# Substitutions in a minibinder against colicin

The target is a colicin from Enterobacteriaceae, possibly a single domain of it.

Target sequence: MGRMRFTELEELEHFGARGVSSDRQFEPELAGGPIENLTTDGVEITHEGIKIVEKHLSRFEYDPANDVMVSRLKNIVEENIFPEKVDLNYYTHECREYERYCNLGWETGEPEGVAGYDLWNNAHTATLEDFRIKDSDLFHPDALK

Starting binder sequence: QKIHKNLSAKEMLAAYKQLKKLGGNSFEDFVEVANSDFDKSADEELSDEDYKLMRDLEMQYGRLISAAQQQ

Computed backbone of the complex, before any changes:
């Protein structure tokens, strides 16, 4: 069988765990490292970190919500603005998810097909769990228009 | 305004299969399926491009998840 049937792939969501904060199902063993108890407290948004965010985003399909969030991060640094909690959530999430991708061997790009979806789901979910947040905590309302 | 149901990853996958069966590909089409009593037994074959679109739709949907379950 050169390609798995879709029904067989439906079982991938149950790789042994459910994220208690994110309420997402994932395989922690394939998430590019253990879940840690991370915090946004004391995190500084930097130009270097924003470059990491942009590098990470480049592997995904274009999404104007990311443009809004990246612009917010740049304004925070350039105008010396205090970030909102959601800005810190987004920034740390993208940087940490990037680390997980790198740990899995994907500094850039991603695998094709279901392997790419699984990699994203596992890394994304573990990163949400690292910071004890959920998908709806990542984007400022301005990015959701 | 539309109410976004909180779907599991399995339900997201099933919703995408139904979307593909109906010939849709936009986020609005996906939301319409996801808010319906969609067919969870759809058995559409997915290409590599389908997996990318499914993930992109899931990312967008996750940002707008209804507060109904979170209360």
């Amino acid at each position: 069988m050169g390609r798995m049937r879709f029904t067989e792939l439906e079982e991938l969501e149950h790789f042994g765990a459910r994220g208690v904060s994110s309420d997402r199902q994932f395989e922690p063993e394939l998430a590019g490292g253990p879940i840690e108890n991370l915090t946004t407290d004391g995190v500084e948004i930097t130009h270097e970190g924003i470059k990491i965010v942009e590098k990470h985003l480049s592997r995904f399909e274009y999404d104007p919500a990311n443009d809004v969030m990246v612009s917010r991060l740049k304004n925070i640094v350039e105008e010396n603005i205090f970030p909102e909690k959601v800005d810190l959530n987004y920034y740390t999430h993208e940087c940490r998810e990037y680390e997980r991708y790198c740990n899995l061997g994907w500094e850039t790009g991603e695998p094709e097909g279901v392997a790419g979806y699984d990699l994203w789901n596992n890394a994304h979910t573990a990163t949400l769990e690292d910071f004890r947040i959920k998908d709806s905590d990542l984007f400022h309302p301005d990015a959701l228009k | 305004q539309k109410i976004h149901k909180n779907l599991s990853a399995k339900e997201m996958l099933a919703a995408y299969k139904q979307l593909k069966k109906l010939g849709g590909n936009s986020f609005e089409d996906f939301v319409e399926v996801a808010n319906s009593d969609f067919d969870k037994s759809a058995d559409e074959e997915l290409s590599d491009e389908d997996y990318k679109l499914m993930r992109d739709l899931e990312m967008q949907y996750g940002r707008l998840i209804s507060a109904a379950q979170q209360q």

All structures and binding outcomes described here come from computational prediction rather than measurement.

## Trial 1: E58D

E58D, in the binder's third helix, ranks higher than the starting design. The original Glu58 forms a salt bridge with target Arg24, hydrogen bonds to target Tyr117, and rests against the rings of target Tyr117 and Trp120. Aspartate keeps all of this with a side chain one methylene shorter.

The binder shifts on the target, and its Leu64 loses contact with target Leu144. The shorter acid may let the helix settle more comfortably, though the contacts alone don't explain the gain. The E58D design becomes the current lead.

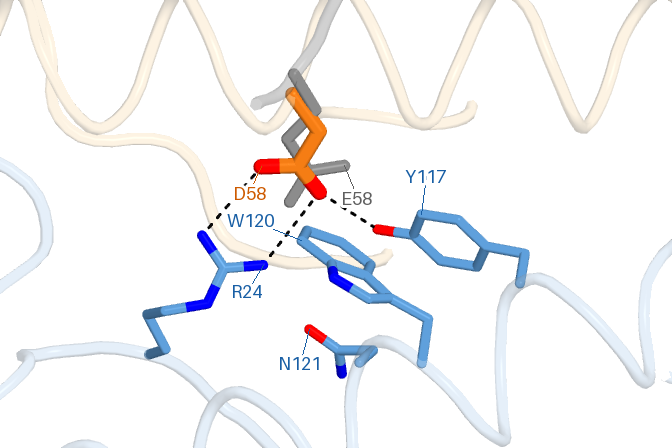
E58D, with the old side chain in gray, the new one in orange, and target Arg24, Tyr117, Trp120 and Asn121 in blue. Throughout, dashed lines are the polar contacts of just the one model drawn; only those that persist from model to model count as bonds in the text.

## Trial 2: R55I

R55I, also in helix 3, is strongly disfavored by the calculation. In the current lead, Arg55 does two jobs: its long side chain lies against target Phe60, Tyr117 and Trp120, and its charged tip pairs with target Glu110. With isoleucine there, the binder cannot be placed reliably on the target.

A hydrophobic residue might seem a natural partner for aromatic rings, but isoleucine is short, branched and uncharged. It cannot form the salt bridge and probably lacks the reach to cover the same surface. Arg55 stays.

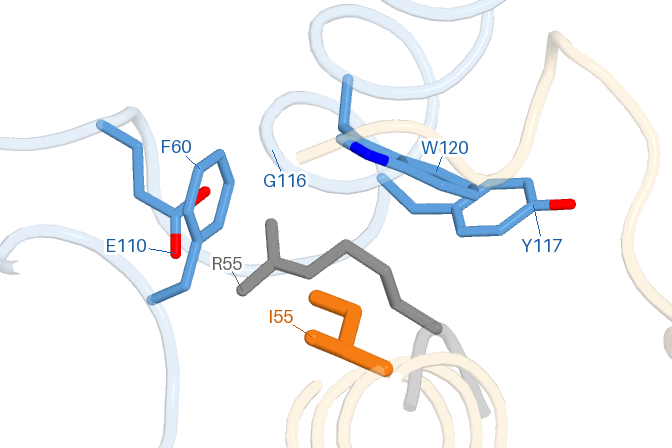
R55I laid onto the current lead's pose, among target Phe60, Glu110, Tyr117 and Trp120.

## Trial 3: E11Q

E11Q, in helix 1, gives a poorer predicted binder than the current lead. Neither glutamate nor glutamine makes a lasting contact with the target from this position, so the contacts offer no explanation. Removing the charge might affect the binder's own helix, but that is a guess. The substitution is dropped.

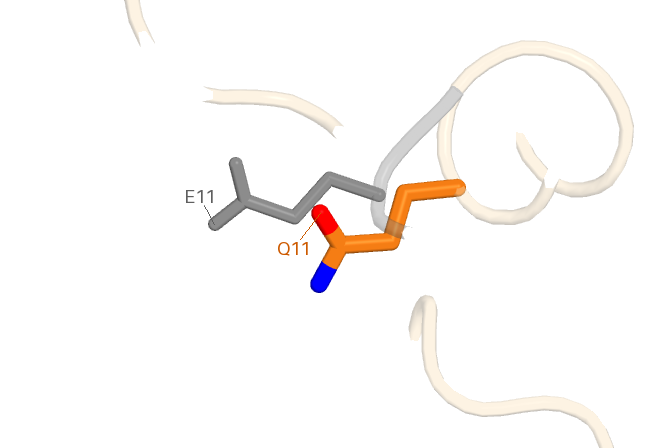
E11Q, with the old binder laid onto the new pose and no target residue near enough to draw.

## Trial 4: D58W

D58W is predicted to diminish binding sharply. The binder's Asp58 holds a small carboxylate between target Arg24, Tyr117 and Trp120, and the tryptophan variant has no dependable bound arrangement. An indole ring cannot replace the salt bridge to target Arg24, and it is probably too bulky for a space already bordered by aromatic side chains. The current lead keeps Asp58.

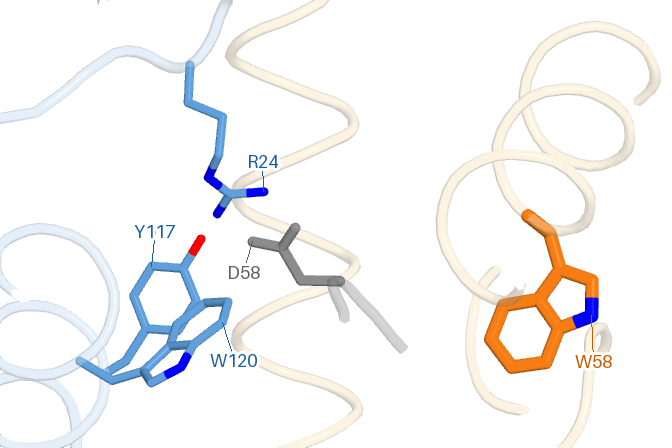
D58W superimposed on the current lead's pose, with target Arg24, Tyr117 and Trp120.

## Trial 5: H4Y, A9K and G62R

Together, H4Y in a loop, A9K in helix 1 and G62R in helix 3 are predicted to boost binding. The binder's Gly62 only grazes target Asp135 and Ser136. Arginine reaches much farther, forming a salt bridge with target Asp135, hydrogen bonding to target Asn121 and Thr125, and packing against target Arg24 and Trp120. It does bring a positive charge close to that of Arg24, a cost its new partners may offset.

Binder Ala9 makes only glancing contact, whereas Lys9 lies against target Tyr117 and pairs with target Asp118. Binder position 4 has no steady contact before or after. Both new basic residues find acidic partners, which plausibly explains the gain, but no substitution is tested alone. All three join E58D in the current lead.

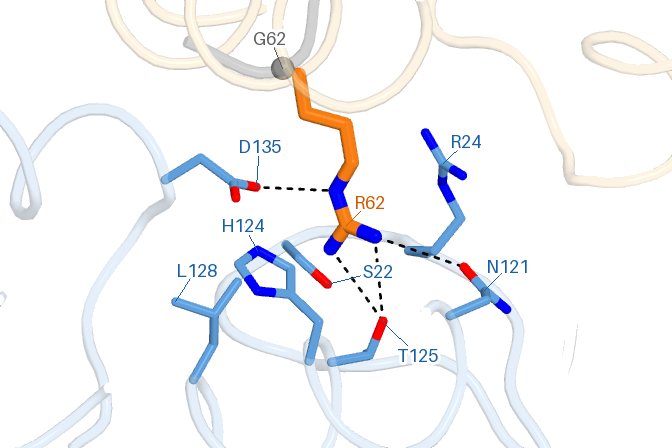
G62R with target Ser22, Arg24, Asn121, His124, Thr125, Leu128 and Asp135.

## Trial 6: K10F, K17Y and E45Y

The combination of K10F and K17Y in helix 1 with E45Y in a loop ranks far lower than the current lead. None of the original residues engages the target steadily. In the variant, binder Phe10 and Leu13 touch target Phe6, binder Tyr45 touches target Arg3, and binder Tyr17 finds no partner.

Meanwhile, binder Asp58 stops packing against target Tyr117, and binder Ser66 loses its hydrogen bond to the backbone of target Ser136. The added contacts may come at the expense of fit at the main site, although the responsible substitution is unknown. None is kept.

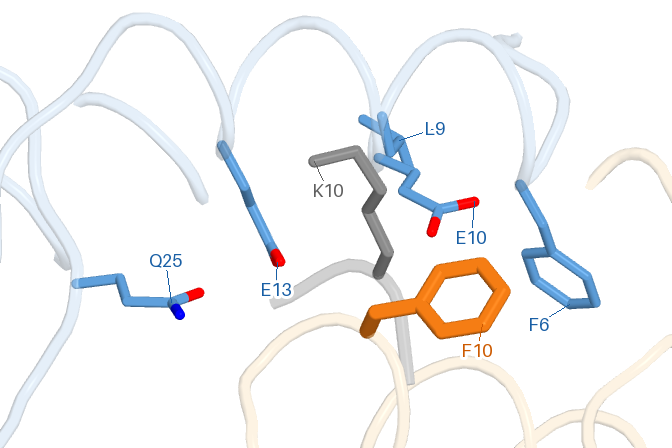
K10F with target Phe6, Leu9, Glu10, Glu13 and Gln25.

## Trial 7: D43W, D48Y and Y51V

D43W in a loop, with D48Y and Y51V in helix 3, makes a much poorer predicted binder. In the current lead, Asp48 touches target Glu112 and hydrogen bonds to the backbone of target Gly113, while Tyr51 covers target Gly113 and Val114. Binder Asp43 has no stable contact.

The variant's position on the target is too uncertain to read new contacts from. Tyrosine may be unable to reproduce the aspartate's hydrogen bond, and valine offers less surface than an aromatic ring, but these effects cannot be separated. The set is discarded.

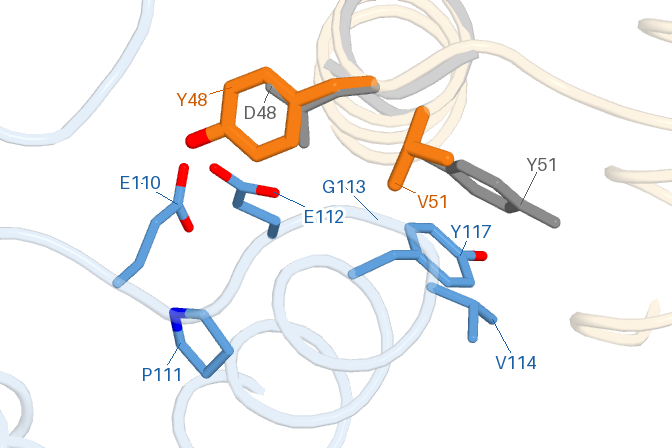
D48Y and Y51V laid onto the current lead's pose, beside target Glu112, Gly113, Val114 and Tyr117.

## Trial 8: Q69K

Q69K, in the loop at the binder's C-terminal end, is heavily disfavored by the calculation. Gln69 has no consistent partner on the target, while Lys69 forms a salt bridge with target Asp23 and the binder changes position. One reading is that the new ion pair draws the binder away from a better arrangement. An extra salt bridge does not guarantee a better design, and Gln69 stays.

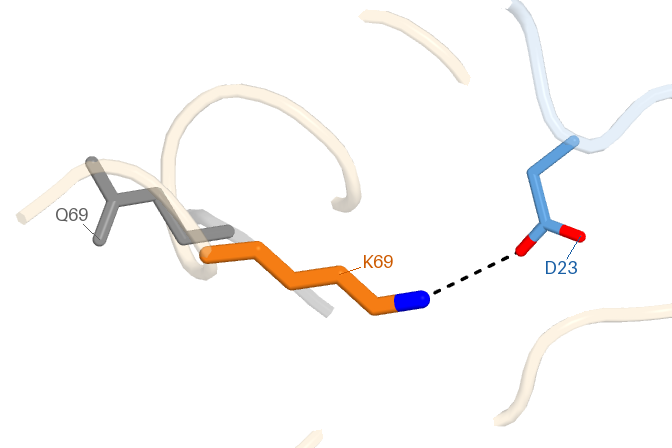
Q69K beside target Asp23.

## Trial 9: D58Y

With D58Y, the design ranks far lower than the current lead. As with tryptophan at this position, no trustworthy complex emerges. Tyrosine can hydrogen bond, but it has no negative charge to offer target Arg24 and needs much more room beside target Tyr117 and Trp120. Both acids are accommodated here and both aromatics fare badly, suggesting a site suited to a compact carboxylate. Asp58 is retained.

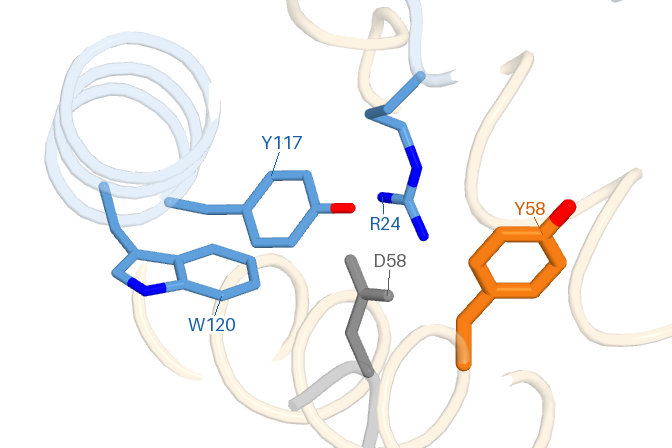
D58Y overlaid on the current lead's pose, with target Arg24, Tyr117 and Trp120.

## Trial 10: D48M

D48M, in helix 3, is predicted to diminish binding greatly. Methionine still lies against target Glu112 and Gly113, but the aspartate's hydrogen bond to the Gly113 backbone disappears and the binder shifts.

Removing an acid next to a target glutamate might look helpful on charge alone. This result suggests that the hydrogen bond matters more, perhaps because its directionality fixes this part of the helix in a way that nonpolar contact cannot. The current lead is unchanged.

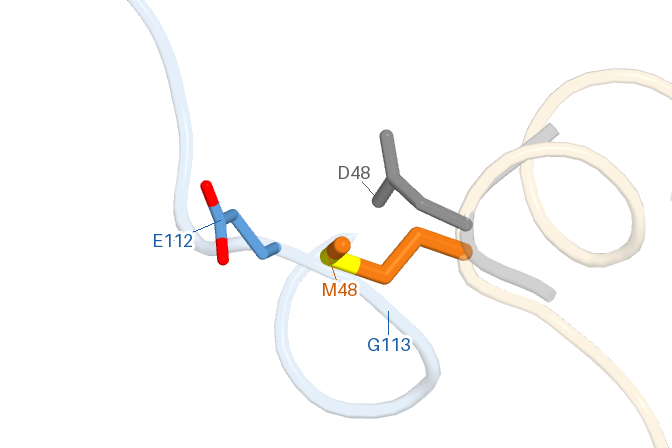
D48M next to target Glu112 and Gly113.

## Trial 11: D48L, D56K and R63K

The calculation strongly disfavors D48L, D56K and R63K, made together in helix 3. Binder Asp56 sits near target Asp63, so lysine could in principle relieve a repulsion. However, leucine cannot make Asp48's hydrogen bond to the target backbone. Binder Arg63 also pairs with target Asp63 and leans on target Phe139, a geometry the shorter lysine may not match.

Without a credible bound structure for the variant, the loss cannot be assigned to any one substitution. All three are dropped.

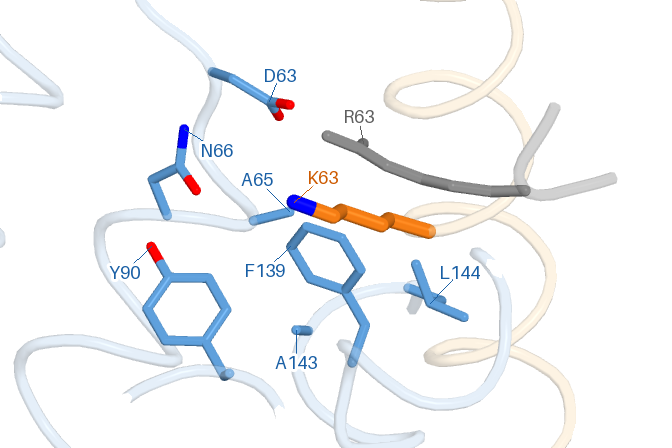
R63K laid onto the current lead's pose, near target Asp63, Ala65, Phe139 and Leu144.

## Trial 12: R55L

R55L yields a far poorer predicted binder than the current lead. The variant finds no convincing placement on the target. Leucine suits a helix better than isoleucine does, so poor helix formation is an unlikely common cause for the two results. More probably, both lack arginine's combination of reach across target Phe60, Tyr117 and Trp120 and charge for target Glu110. The binder keeps Arg55.

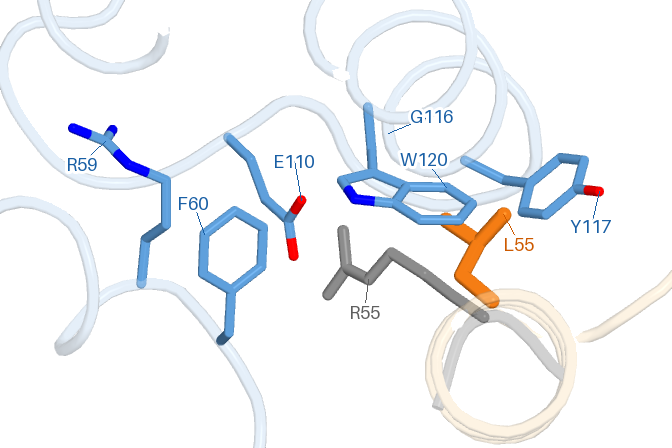
R55L superimposed on the current lead's pose, with target Arg59, Phe60, Glu110, Tyr117 and Trp120.

## Trial 13: L7Q, R55L and R63M

L7Q in a loop, combined with R55L and R63M in helix 3, ranks far lower. Binder Leu7 only brushes target Arg24, whereas the two arginines supply salt bridges to target Glu110 and Asp63 that their replacements cannot form. How the variant would sit is unresolved. Since R55L alone produces a large drop, this trial says little about the other two substitutions. The current lead stands.

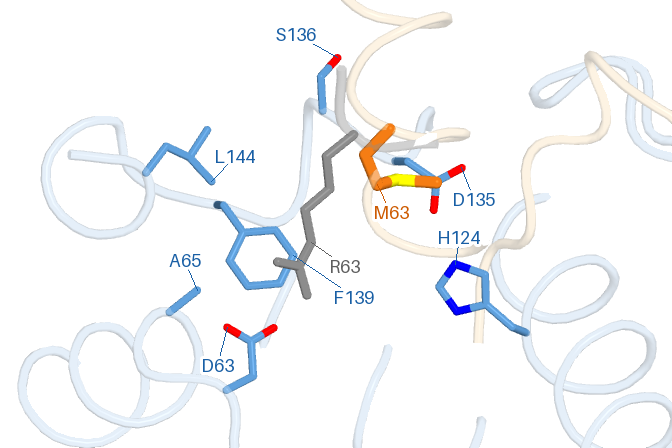
R63M overlaid on the current lead's pose, with target Asp63, His124, Asp135, Phe139 and Leu144.

## Trial 14: K10Y, D43F and R63M

K10Y in helix 1, D43F in a loop and R63M in helix 3 are together predicted to diminish binding substantially. Binder Met63 keeps contact with target Phe139 and adds target Asp135 and Leu144, but gives up the salt bridge with target Asp63. Binder Tyr10 gains a contact with target Phe15, while position 43 remains unengaged.

Elsewhere, binder Met59 picks up target His124, and binder Ser66 loses its hydrogen bond to the target's Ser136 backbone. Extra packing appears not to repay the lost polar interactions, though no single substitution can be blamed. None carries forward.

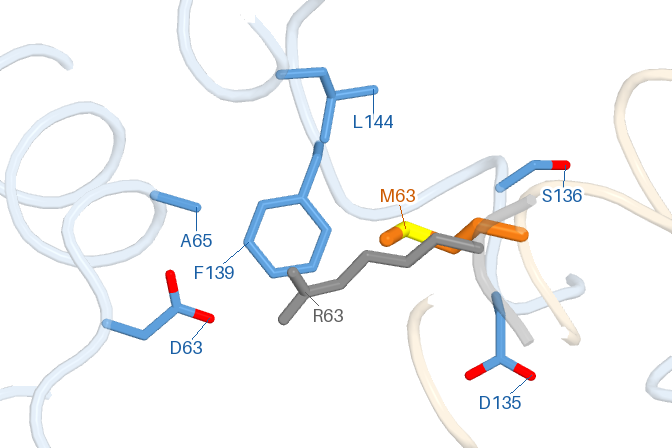
R63M among target Asp63, Ala65, Asp135, Ser136, Phe139 and Leu144.

## Trial 15: S8G, D58E and S66E

S8G in a loop, plus D58E and S66E in helix 3, is disfavored relative to the current lead. Binder position 8 skims target Gln25 either way, and Glu58 makes the same contacts as Asp58. Binder Glu66 preserves the serine's hydrogen bonds to target Ser136, adds one to the backbone of target Asp135, and touches target Lys134. Binder Lys10, Met59 and Arg62 also gain contacts, with target Phe15, His124 and Ser22 respectively.

However, Glu66 puts a negative charge beside target Asp135. That repulsion, the reversal of the favored E58D, or added flexibility from glycine could each contribute. The set is not adopted.

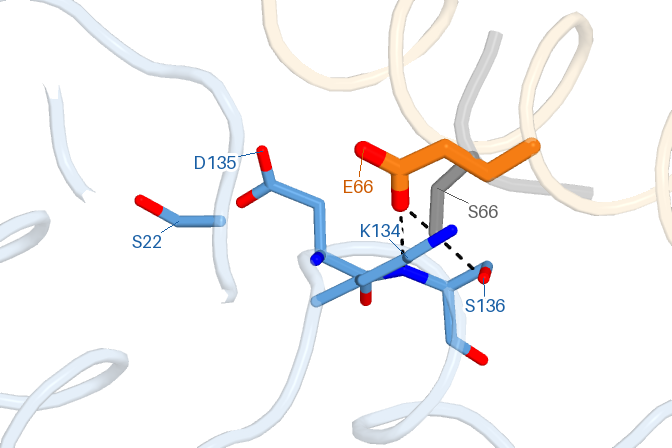
S66E with target Ser22, Lys134, Asp135 and Ser136.

## Trial 16: E11K, D48L and S66L

E11K in helix 1, with D48L and S66L in helix 3, ranks far lower than the current lead. Binder Leu48 still touches target Glu112, and binder Leu66 still touches target Asp135 and Ser136, but the hydrogen bonds to target Gly113 and Ser136 are gone. Binder position 11 again has no steady contact.

Losing polar anchors toward both ends of the helix is a plausible cause, consistent with D48M. E11K may contribute too, given the result for E11Q. These substitutions are dropped.

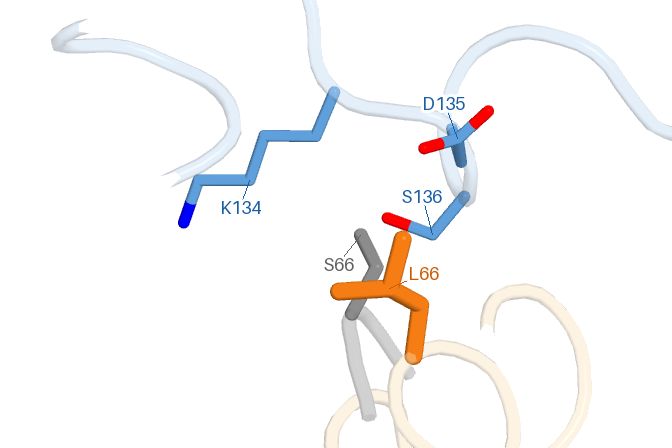
S66L beside target Lys134, Asp135 and Ser136.

## The design carrying H4Y, A9K, E58D and G62R

The best design overall is the one from trial 5. It ranks far higher than the starting design, and its interface is predicted with confidence.

Final binder sequence: QKIYKNLSKKEMLAAYKQLKKLGGNSFEDFVEVANSDFDKSADEELSDEDYKLMRDLDMQYRRLISAAQQQ

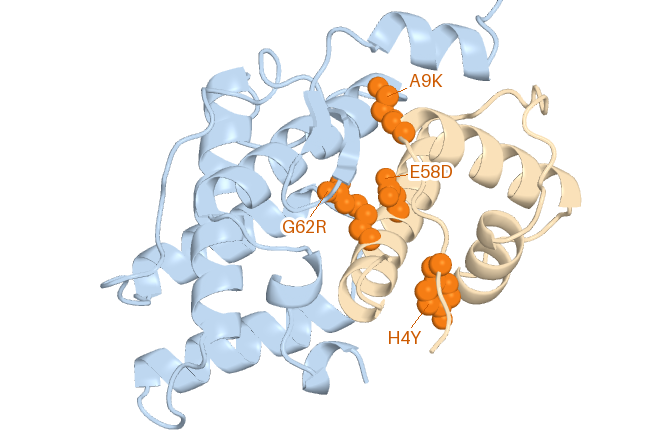
The whole final complex, with the target in pale blue, the binder in pale orange, and side chains that differ from the start as orange spheres.

## What this target wants from a binder

The predictions favor a helix that covers the target's aromatic patch of Phe60, Tyr117 and Trp120 while pairing with the charges around it. Single substitutions give the clearest evidence. Binder position 55 favors a long, positive arginine that reaches target Glu110. Position 58 favors an acid facing target Arg24, with aspartate ahead of glutamate. Position 48 favors aspartate, which hydrogen bonds to the target backbone at Gly113.

Support for other binder positions comes from grouped substitutions and is less certain. The favored design pairs Arg62 with target Asp135, Lys9 with target Asp118, and Arg63 with target Asp63, and has a small, polar Ser66 against target Ser136. Binder Tyr51, Met54 and Met59 supply nonpolar packing in the model, though none is tested alone.

The predictions argue against branched hydrophobic residues at binder position 55, aromatics at 58, and trading hydrogen bonds or salt bridges for nonpolar bulk. New contacts at the edges deserve caution when the pose shifts or central interactions disappear, and even a residue with no steady target contact, such as binder Glu11, may not be free to change.